A binder for this site on a dTTP/UTP pyrophosphatase, from an unclassified member of the Spirochaetota, had to match several kinds of chemistry at once. A helix presented nonpolar side chains next to positively charged ones, nearby strands offered a tyrosine ring and an acidic group, and an adjoining loop mixed aromatic and polar residues. Covering nonpolar surface generally aids association, but polar groups that lose their water in the process need new partners.

Target sequence: MDTIVLASKSPRRSEILKQLNIPYIVFSVSVEENIKKENNRHLIPSVINISRKKTLVAACSFSNGLVIGVDTVVYFQRRVFGKPESEEQALKFLRMLSGNRHSVISGITVYSVSDDMSYSSFSVTDVYFHKISETLLQRYIEQGEWAGKAGGYGIQGNAALFVKRIIGSFYNVVGLPVEELYRLLNRFNYFESEGTYRPIKNV

Starting nanobody (VHH), 113 residues: QVQLQESGGGLVQAGGSLRLSCAASGNVSGIKIMGWYRQAPGKEREFVAAISRSGLTAYADSVKGRFTISRDNAKNTVYLQMNSLKPEDTAVYYCASGSPDYWGQGTQVTVSS

The two are predicted to dock like this:
Amino acid sequence: MDTIVLASKSPRRSEILKQLNIPYIVFSVSVEENIKKENNRHLIPSVINISRKKTLVAACSFSNGLVIGVDTVVYFQRRVFGKPESEEQALKFLRMLSGNRHSVISGITVYSVSDDMSYSSFSVTDVYFHKISETLLQRYIEQGEWAGKAGGYGIQGNAALFVKRIIGSFYNVVGLPVEELYRLLNRFNYFESEGTYRPIKNV
Amino acid sequence: QVQLQESGGGLVQAGGSLRLSCAASGNVSGIKIMGWYRQAPGKEREFVAAISRSGLTAYADSVKGRFTISRDNAKNTVYLQMNSLKPEDTAVYYCASGSPDYWGQGTQVTVSS
């Protein structure tokens, strides 16, 4: 049966697959990820295209498998918020998101190496923040959880206090749109194939 | 066992063109995707382009619009057409395919000002 290959270095995406009892290996090579941050008319096609590029790059190293590629951005007020380059930028992002609704947008692709076939999709989740005091934002930044995360926050940690509500997929906000992954893996009959998906049994 | 042999490298002036080839031989029946990576002195090896047997392609952003990857499945050969070359494209270019790590020996591309 086909091995799942996660074409991502994100520990959050790896942990989600582990929690779902989906066996996987991690494989990713350096790929330039350029999204036009000031041009939002093509955002969804862009995140899908980046997710697809990640699968093909990783698949160069495999003779079989189902390769998962994902690209996730935070979108607010016609701007894409990527991973902050500094504490100052992270704080700026959070000040802008405070008291407002933003969107977490992911593109996802599953590519079958043996079939030479892919399916792609996208996920959009709205996240509503409370109005957050400057003191609390400063303390959050000092803790370092902002590093490596689009929009400067991770919902699984202390930023859970910032979130008023979510409309969409929680796991998409974490970094892996599980609802779309399920649909794409079903296109390959992954969950119905004998010996592929096996939930962990209690002993 | 798969052997990958690159060819077509050389010295070219900025703005010029080169065409790289990579021929695969040996037990090639399992090869689905072939691609190109490059490594400049003192830098990590980086992805350039890949093509699947059915013609799906991916390009690094730094080469998109200037490089074109193509494939002749009957000859088990991939080509990299490199146009509008820049000094930043100077590197050893490696062909890669499959797993385990099938890599060629590399071909030098040097782009002068």

Numbering runs sequentially along each chain and follows no antibody scheme. All structures and binding effects described here were computed and would need experimental confirmation.

In the starting model, the binder's CDR1 placed Ile33 against target Ala59, Cys60 and Tyr111. In CDR2, Ser52 and Ser54 hydrogen-bonded to target Asp116, while Leu56 and Ala58 lay against the helix. Gly98 in CDR3 made a main-chain hydrogen bond with target Cys60. From the framework, Phe47 met target Val57 and Asp61 formed a salt bridge with target Lys53. This design was the first reference. Each candidate was made from the current reference and replaced it only if predicted to be better.

Mutating alanine 58 to serine, in the binder's CDR2, was predicted to disfavor binding. The alanine had rested against target Lys53 and Leu56, and the candidate could not be placed reliably on the target. A hydroxyl may have been costly to bury against these largely aliphatic side chains. The mutation was dropped.

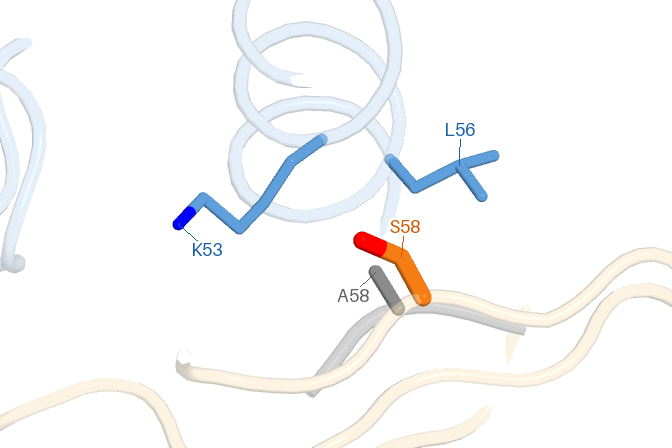
Alanine 58 to serine beside target Lys53 and Leu56, with the old side chain gray, the new one orange and target residues blue. Throughout, dashed lines are the polar contacts of just the one model drawn; the description keeps to bonds found in a majority of the models.

The next candidate combined isoleucine 33 to glutamate with alanine 58 to valine, and was modelled as a looser binder than the reference. No dependable binding geometry emerged. Glutamate would bring a charge to the nonpolar patch around target Ala59 and Cys60, and valine would add bulk against the helix, so either could have been responsible.

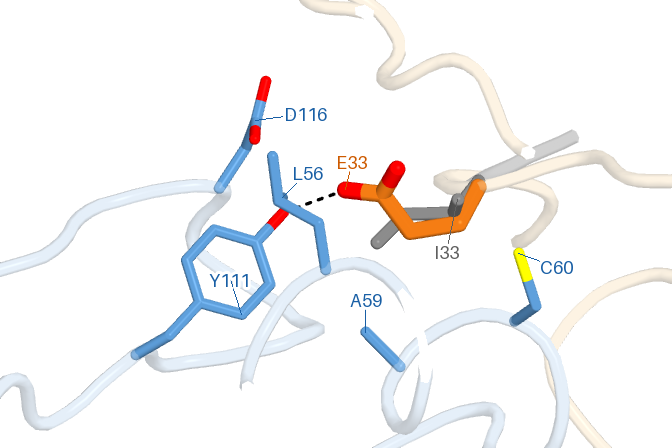
Isoleucine 33 to glutamate, with target Ala59, Cys60 and Tyr111.

Isoleucine 33 to leucine, together with glycine 35 to aspartate, was expected to weaken the complex. Binder Gly35, in CDR1, had only grazed target Cys60, and the candidate's position on the target was uncertain. Leucine conserved nonpolar character, which made the added carboxylate a plausible suspect, although the two effects were not separated.

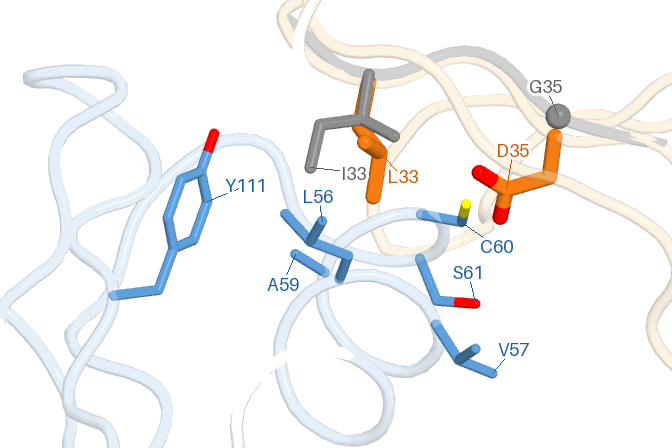
Isoleucine 33 to leucine and glycine 35 to aspartate, overlaid on the reference pose near target Ala59, Cys60 and Tyr111.

Another candidate carried isoleucine 33 to glycine, glycine 35 to tyrosine and serine 52 to tryptophan. Relative to the reference, its predicted affinity was lowered. The model gave no trustworthy arrangement of the pair. The mutations removed both the side chain covering target Ala59 and Cys60 and a hydroxyl partner of target Asp116, while adding large rings that may not have fitted.

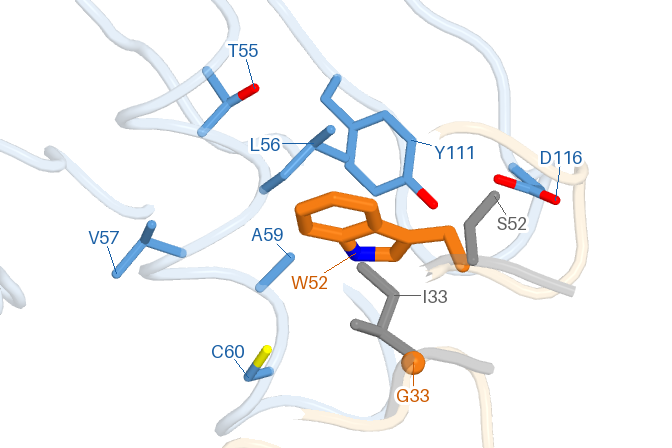
Serine 52 to tryptophan and isoleucine 33 to glycine, overlaid on the reference pose near target Cys60, Tyr111 and Asp116.

In the candidate with leucine 56 to tyrosine, alanine 58 to methionine and glycine 98 to valine, the computed interaction was weakened. Binder Leu56 had lain against target Leu56 and Tyr111, and the other two residues against the helix. All three replacements were larger, which suggested crowding, but the complex was too uncertain to show it. The starting design remained the reference.

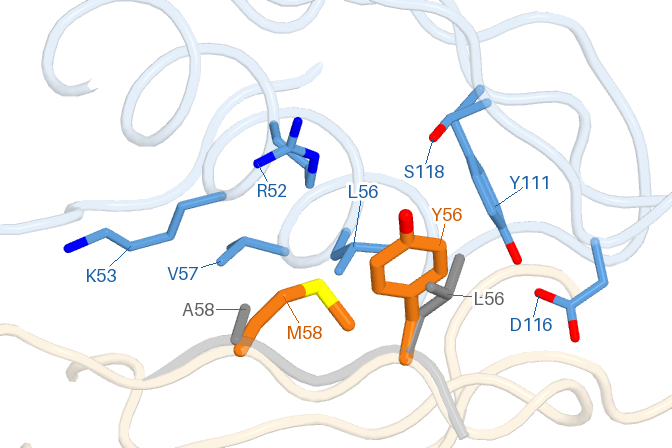
Leucine 56 to tyrosine and alanine 58 to methionine, overlaid on the reference pose near target Lys53, Leu56 and Tyr111.

Methionine 34 to valine in CDR1, with aspartate 101 to proline in CDR3, was predicted to favor binding strongly. The methionine had only brushed target Cys60, and neither new residue held a lasting contact, although binder Ser99 now lay against target Phe62. Direct contacts thus explained little. Valine and proline both restrict the backbone and may have helped to shape the loops. This candidate became the reference.

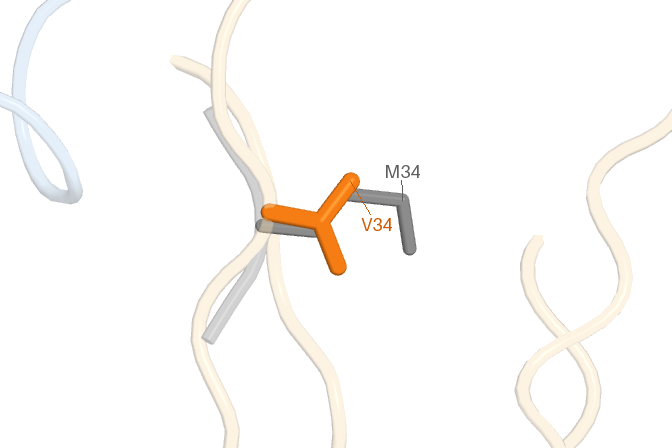
Methionine 34 to valine, with no target residue near enough to be drawn.

Leucine 56 to glutamine was evaluated alone and gave a tighter predicted binder than the reference. In that reference the leucine touched target Tyr111. The glutamine lay against target Leu56 instead, and neighboring binder Thr57 gained a backbone hydrogen bond to target Arg52. A small adjustment of CDR2 along the helix may have accounted for the gain, and the mutation was kept.

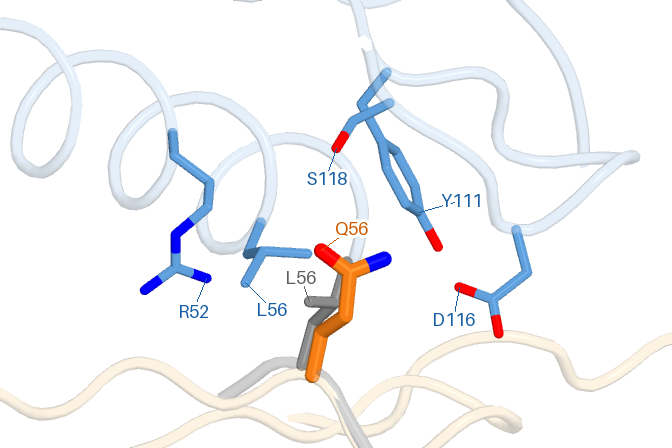
Leucine 56 to glutamine, with target Arg52, Leu56 and Tyr111.

Isoleucine 33 to methionine, paired with alanine 58 to aspartate, was expected to weaken the complex greatly. The original residues had together covered target Lys53, Leu56, Ala59 and Cys60, and the candidate found no well-defined placement. Despite the nearby lysine, an aspartate may have paid heavily for losing water beside target Leu56, and the flexible methionine could also have contributed.

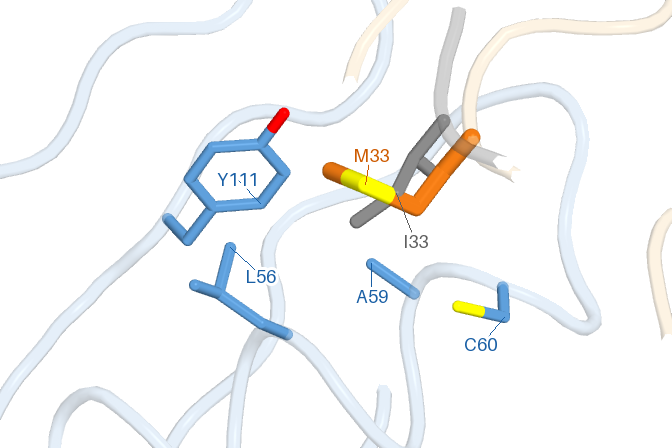
Isoleucine 33 to methionine, with target Leu56, Ala59, Cys60 and Tyr111.

Next came valine 34 to isoleucine. Relative to the reference, the computed affinity was lowered. Valine had made only glancing contact with target Cys60, and isoleucine made none that persisted. So small a difference hardly explained the result, and side-chain size may have mattered within the nanobody itself. Valine stayed.

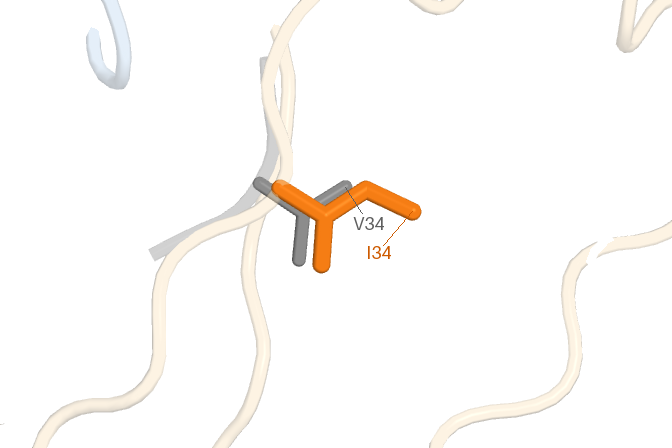
Valine 34 to isoleucine, with no target residue within drawing range.

In the candidate with isoleucine 33 to valine and threonine 57 to phenylalanine, the modelled interaction was strengthened. Binder Val33 still covered target Ala59 and Cys60 and exchanged target Leu56 for Tyr111, while Phe57 preserved the backbone bond to target Arg52. Elsewhere, binder Gln56 hydrogen-bonded to target Asp116, binder Asp61 regained its salt bridge with target Lys53, and binder Pro101 reached target Ser61. These scattered gains suggested a better overall seating, and both mutations were carried forward.

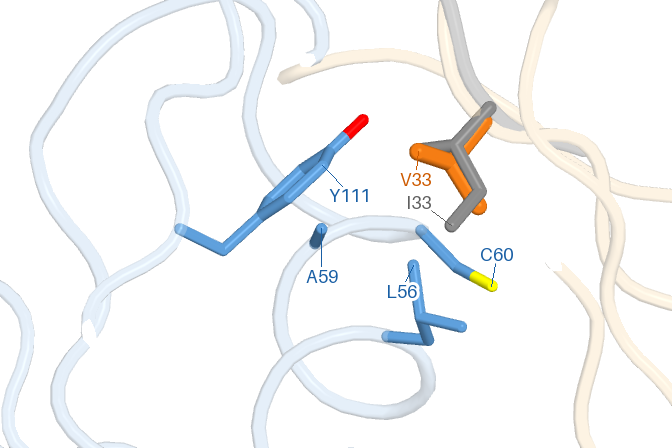
Isoleucine 33 to valine, with target Leu56, Ala59, Cys60 and Tyr111.

Arginine 53 to lysine in CDR2, with alanine 96 to valine and glycine 98 to leucine in CDR3, was predicted to disfavor binding strongly. Binder Lys53 made a backbone bond to target Asp116, Val96 still only skimmed target Cys60, and Leu98 kept its main-chain bond while touching target Ser63. Binder Gln56 lost its bond to target Asp116, but that seemed too little to explain so large a decline. CDR3 may have needed the conformational freedom of glycine.

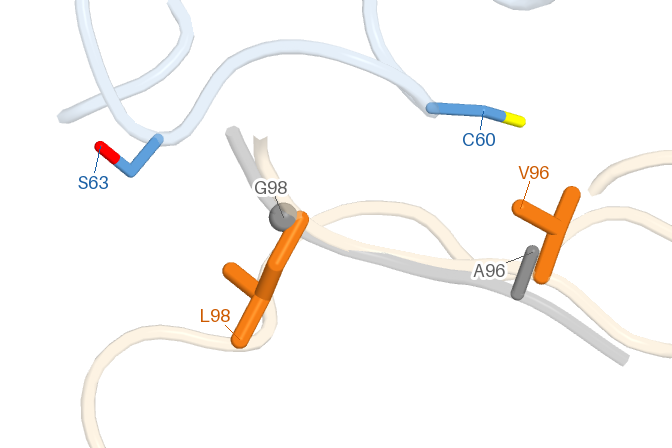
Glycine 98 to leucine and alanine 96 to valine, with target Cys60 and Ser63.

Alanine 58 to isoleucine, evaluated alone, produced a looser predicted binder than the reference. Isoleucine touched target Lys53 and Leu56 just as alanine had, so the extra carbon found no new partner. Taken with the earlier serine result, this suggested a shallow space best suited to a methyl group.

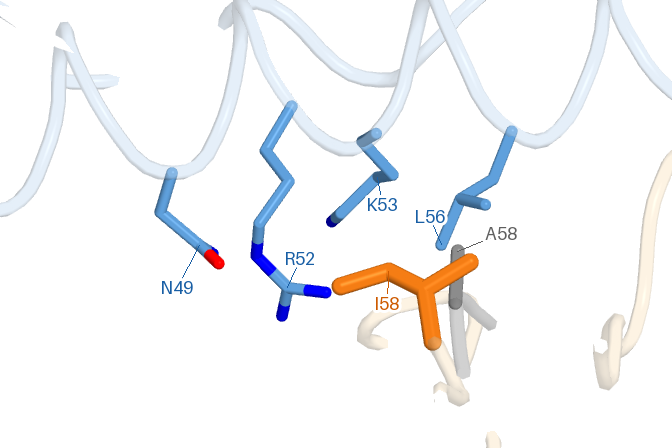
Alanine 58 to isoleucine, with target Asn49, Arg52, Lys53 and Leu56.

Arginine 53 to valine, with serine 54 to alanine, was expected to weaken the complex. Both new residues made backbone hydrogen bonds to target Asp116, but the bond from the serine hydroxyl disappeared, and binder Ala58 lost contact with target Leu56. Removing a donor and a nearby positive charge probably left the target's carboxylate less well satisfied. Neither mutation was kept.

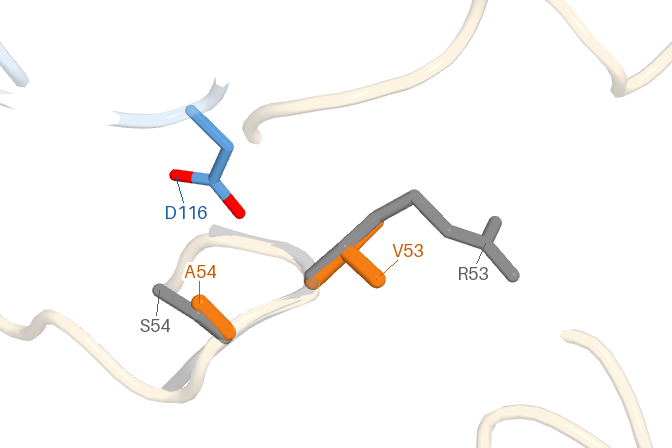
Serine 54 to alanine and arginine 53 to valine, with target Asp116.

A further candidate carried glutamine 56 to leucine, serine 97 to glycine and serine 99 to glutamine. Relative to the reference, its predicted affinity was raised. Binder Ser99 had touched target Phe62 and bonded to the backbone of Ser61. The longer Gln99 lay along target Ser61, Phe62 and Ser63 and bonded to the backbone of Ser63. Binder Leu56 gave up the bond to target Asp116 but covered target Leu56 and Tyr111, while position 97 remained peripheral. The added packing may have outweighed the loss of the main-chain bond from binder Gly98 to target Cys60, although no single mutation could be credited. All three entered the reference.

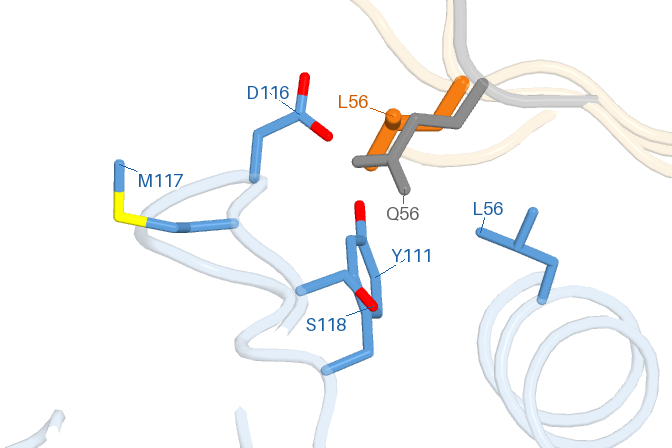
Glutamine 56 to leucine, with target Leu56, Tyr111 and Asp116.

In the candidate with leucine 56 to isoleucine and phenylalanine 57 to tyrosine, the computed interaction was essentially preserved. Binder Ile56 retained target Leu56 but not Tyr111, and Tyr57 kept the backbone bond to target Arg52. Binder Val33 and Phe47 gained contacts with target Leu56 and Lys53, respectively, while binder Gln99 left target Ser61. These changes apparently balanced, and the reference stood.

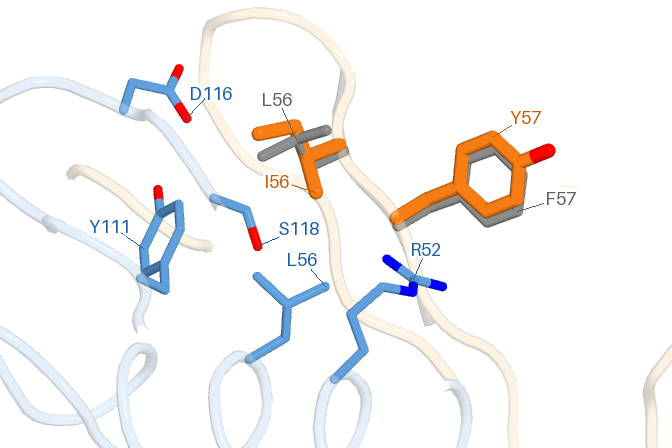
Leucine 56 to isoleucine and phenylalanine 57 to tyrosine, with target Arg52, Leu56 and Tyr111.

Glutamine 99 to isoleucine and proline 101 to tryptophan, both in CDR3, were predicted to disfavor binding strongly. Isoleucine still touched target Phe62 and Ser63 but had no amide for the hydrogen bond. Tryptophan reached target Phe27 as well as Ser61, yet binder Gly30 lost its backbone bond to target Ser63 and binder Ala58 left target Leu56. Extra nonpolar surface apparently could not replace the polar bonds or the rigidity of proline.

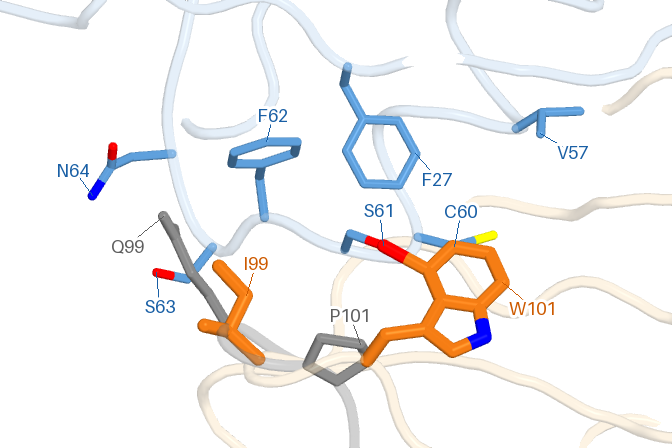
Glutamine 99 to isoleucine and proline 101 to tryptophan, with target Phe27, Ser61, Phe62 and Ser63.

Serine 52 to threonine was evaluated with glycine 98 to aspartate, and the result was a far looser predicted binder than the reference. Threonine kept the bond to target Asp116 and added contact with Tyr111. Aspartate, like glycine, only skirted the target, but binder Gly30 and Lys32 lost their hold on target Ser63, as did Gln99 on target Ser61. The location of these losses pointed toward position 98 without proving it responsible.

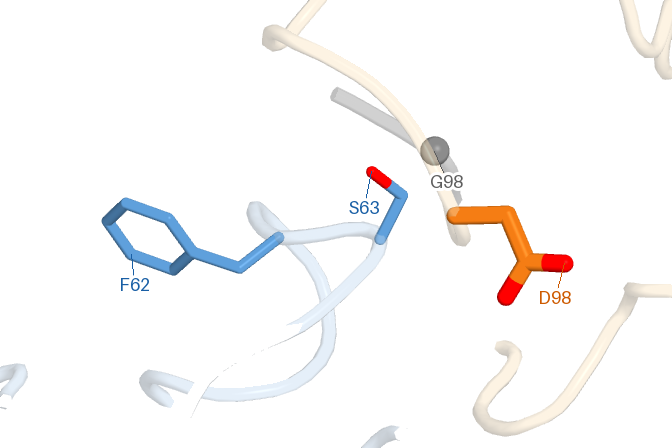
Glycine 98 to aspartate, with target Phe62 and Ser63.

Serine 54 to aspartate, with tyrosine 59 to asparagine, was expected to weaken the complex greatly. Both positions kept their backbone bonds, to target Asp116 and Lys53 respectively. However, a hydroxyl that had bonded to Asp116 gave way to a carboxylate pressed against it, making charge repulsion the likeliest cause. Binder Ala58 and Gln99 also lost contact with target Leu56 and Ser61, respectively, and the candidate was set aside.

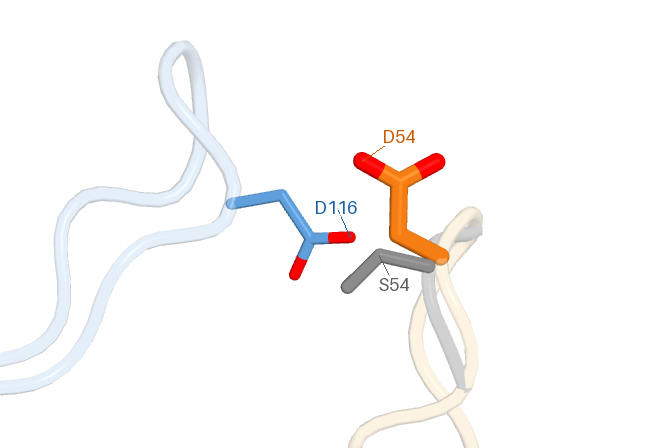
Serine 54 to aspartate, with target Asp116.

The best design overall was the reference established by glutamine 56 to leucine, serine 97 to glycine and serine 99 to glutamine. It was predicted to bind far better than the starting nanobody, from which it differed by Val33, Val34, Phe57, Gly97, Gln99 and Pro101.

Final sequence: QVQLQESGGGLVQAGGSLRLSCAASGNVSGIKVVGWYRQAPGKEREFVAAISRSGLFAYADSVKGRFTISRDNAKNTVYLQMNSLKPEDTAVYYCAGGQPPYWGQGTQVTVSS

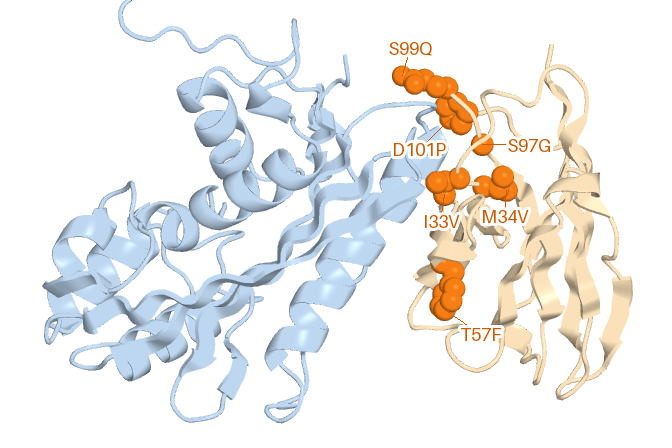
The whole final complex, with the target pale blue, the binder pale orange and the side chains that differ from the start as orange spheres.

The predictions favored a binder that met the helix with compact nonpolar side chains: valine at 33 over target Ala59, Cys60 and Tyr111, and alanine at 58 against target Lys53 and Leu56. Binder position 56 was more tolerant, accommodating leucine, glutamine or isoleucine depending on its neighbors. Backbone bonds from binder positions 57 and 59, with framework Phe47 and Asp61, completed the hold on the helix. The polar margins favored neutral hydrogen-bond donors, namely serines at 52 and 54 for target Asp116 and glutamine at 99 for the backbone of target Ser63. Binder Val34, Gly98 and Pro101 made little direct contact and may have served mainly to shape the loops.

The predictions argued against a larger or more polar residue at binder position 58. From candidates with several mutations, they also cautioned against replacing Gly98, removing the donors at 54 and 99, and placing a carboxylate on the nonpolar patch or beside target Asp116.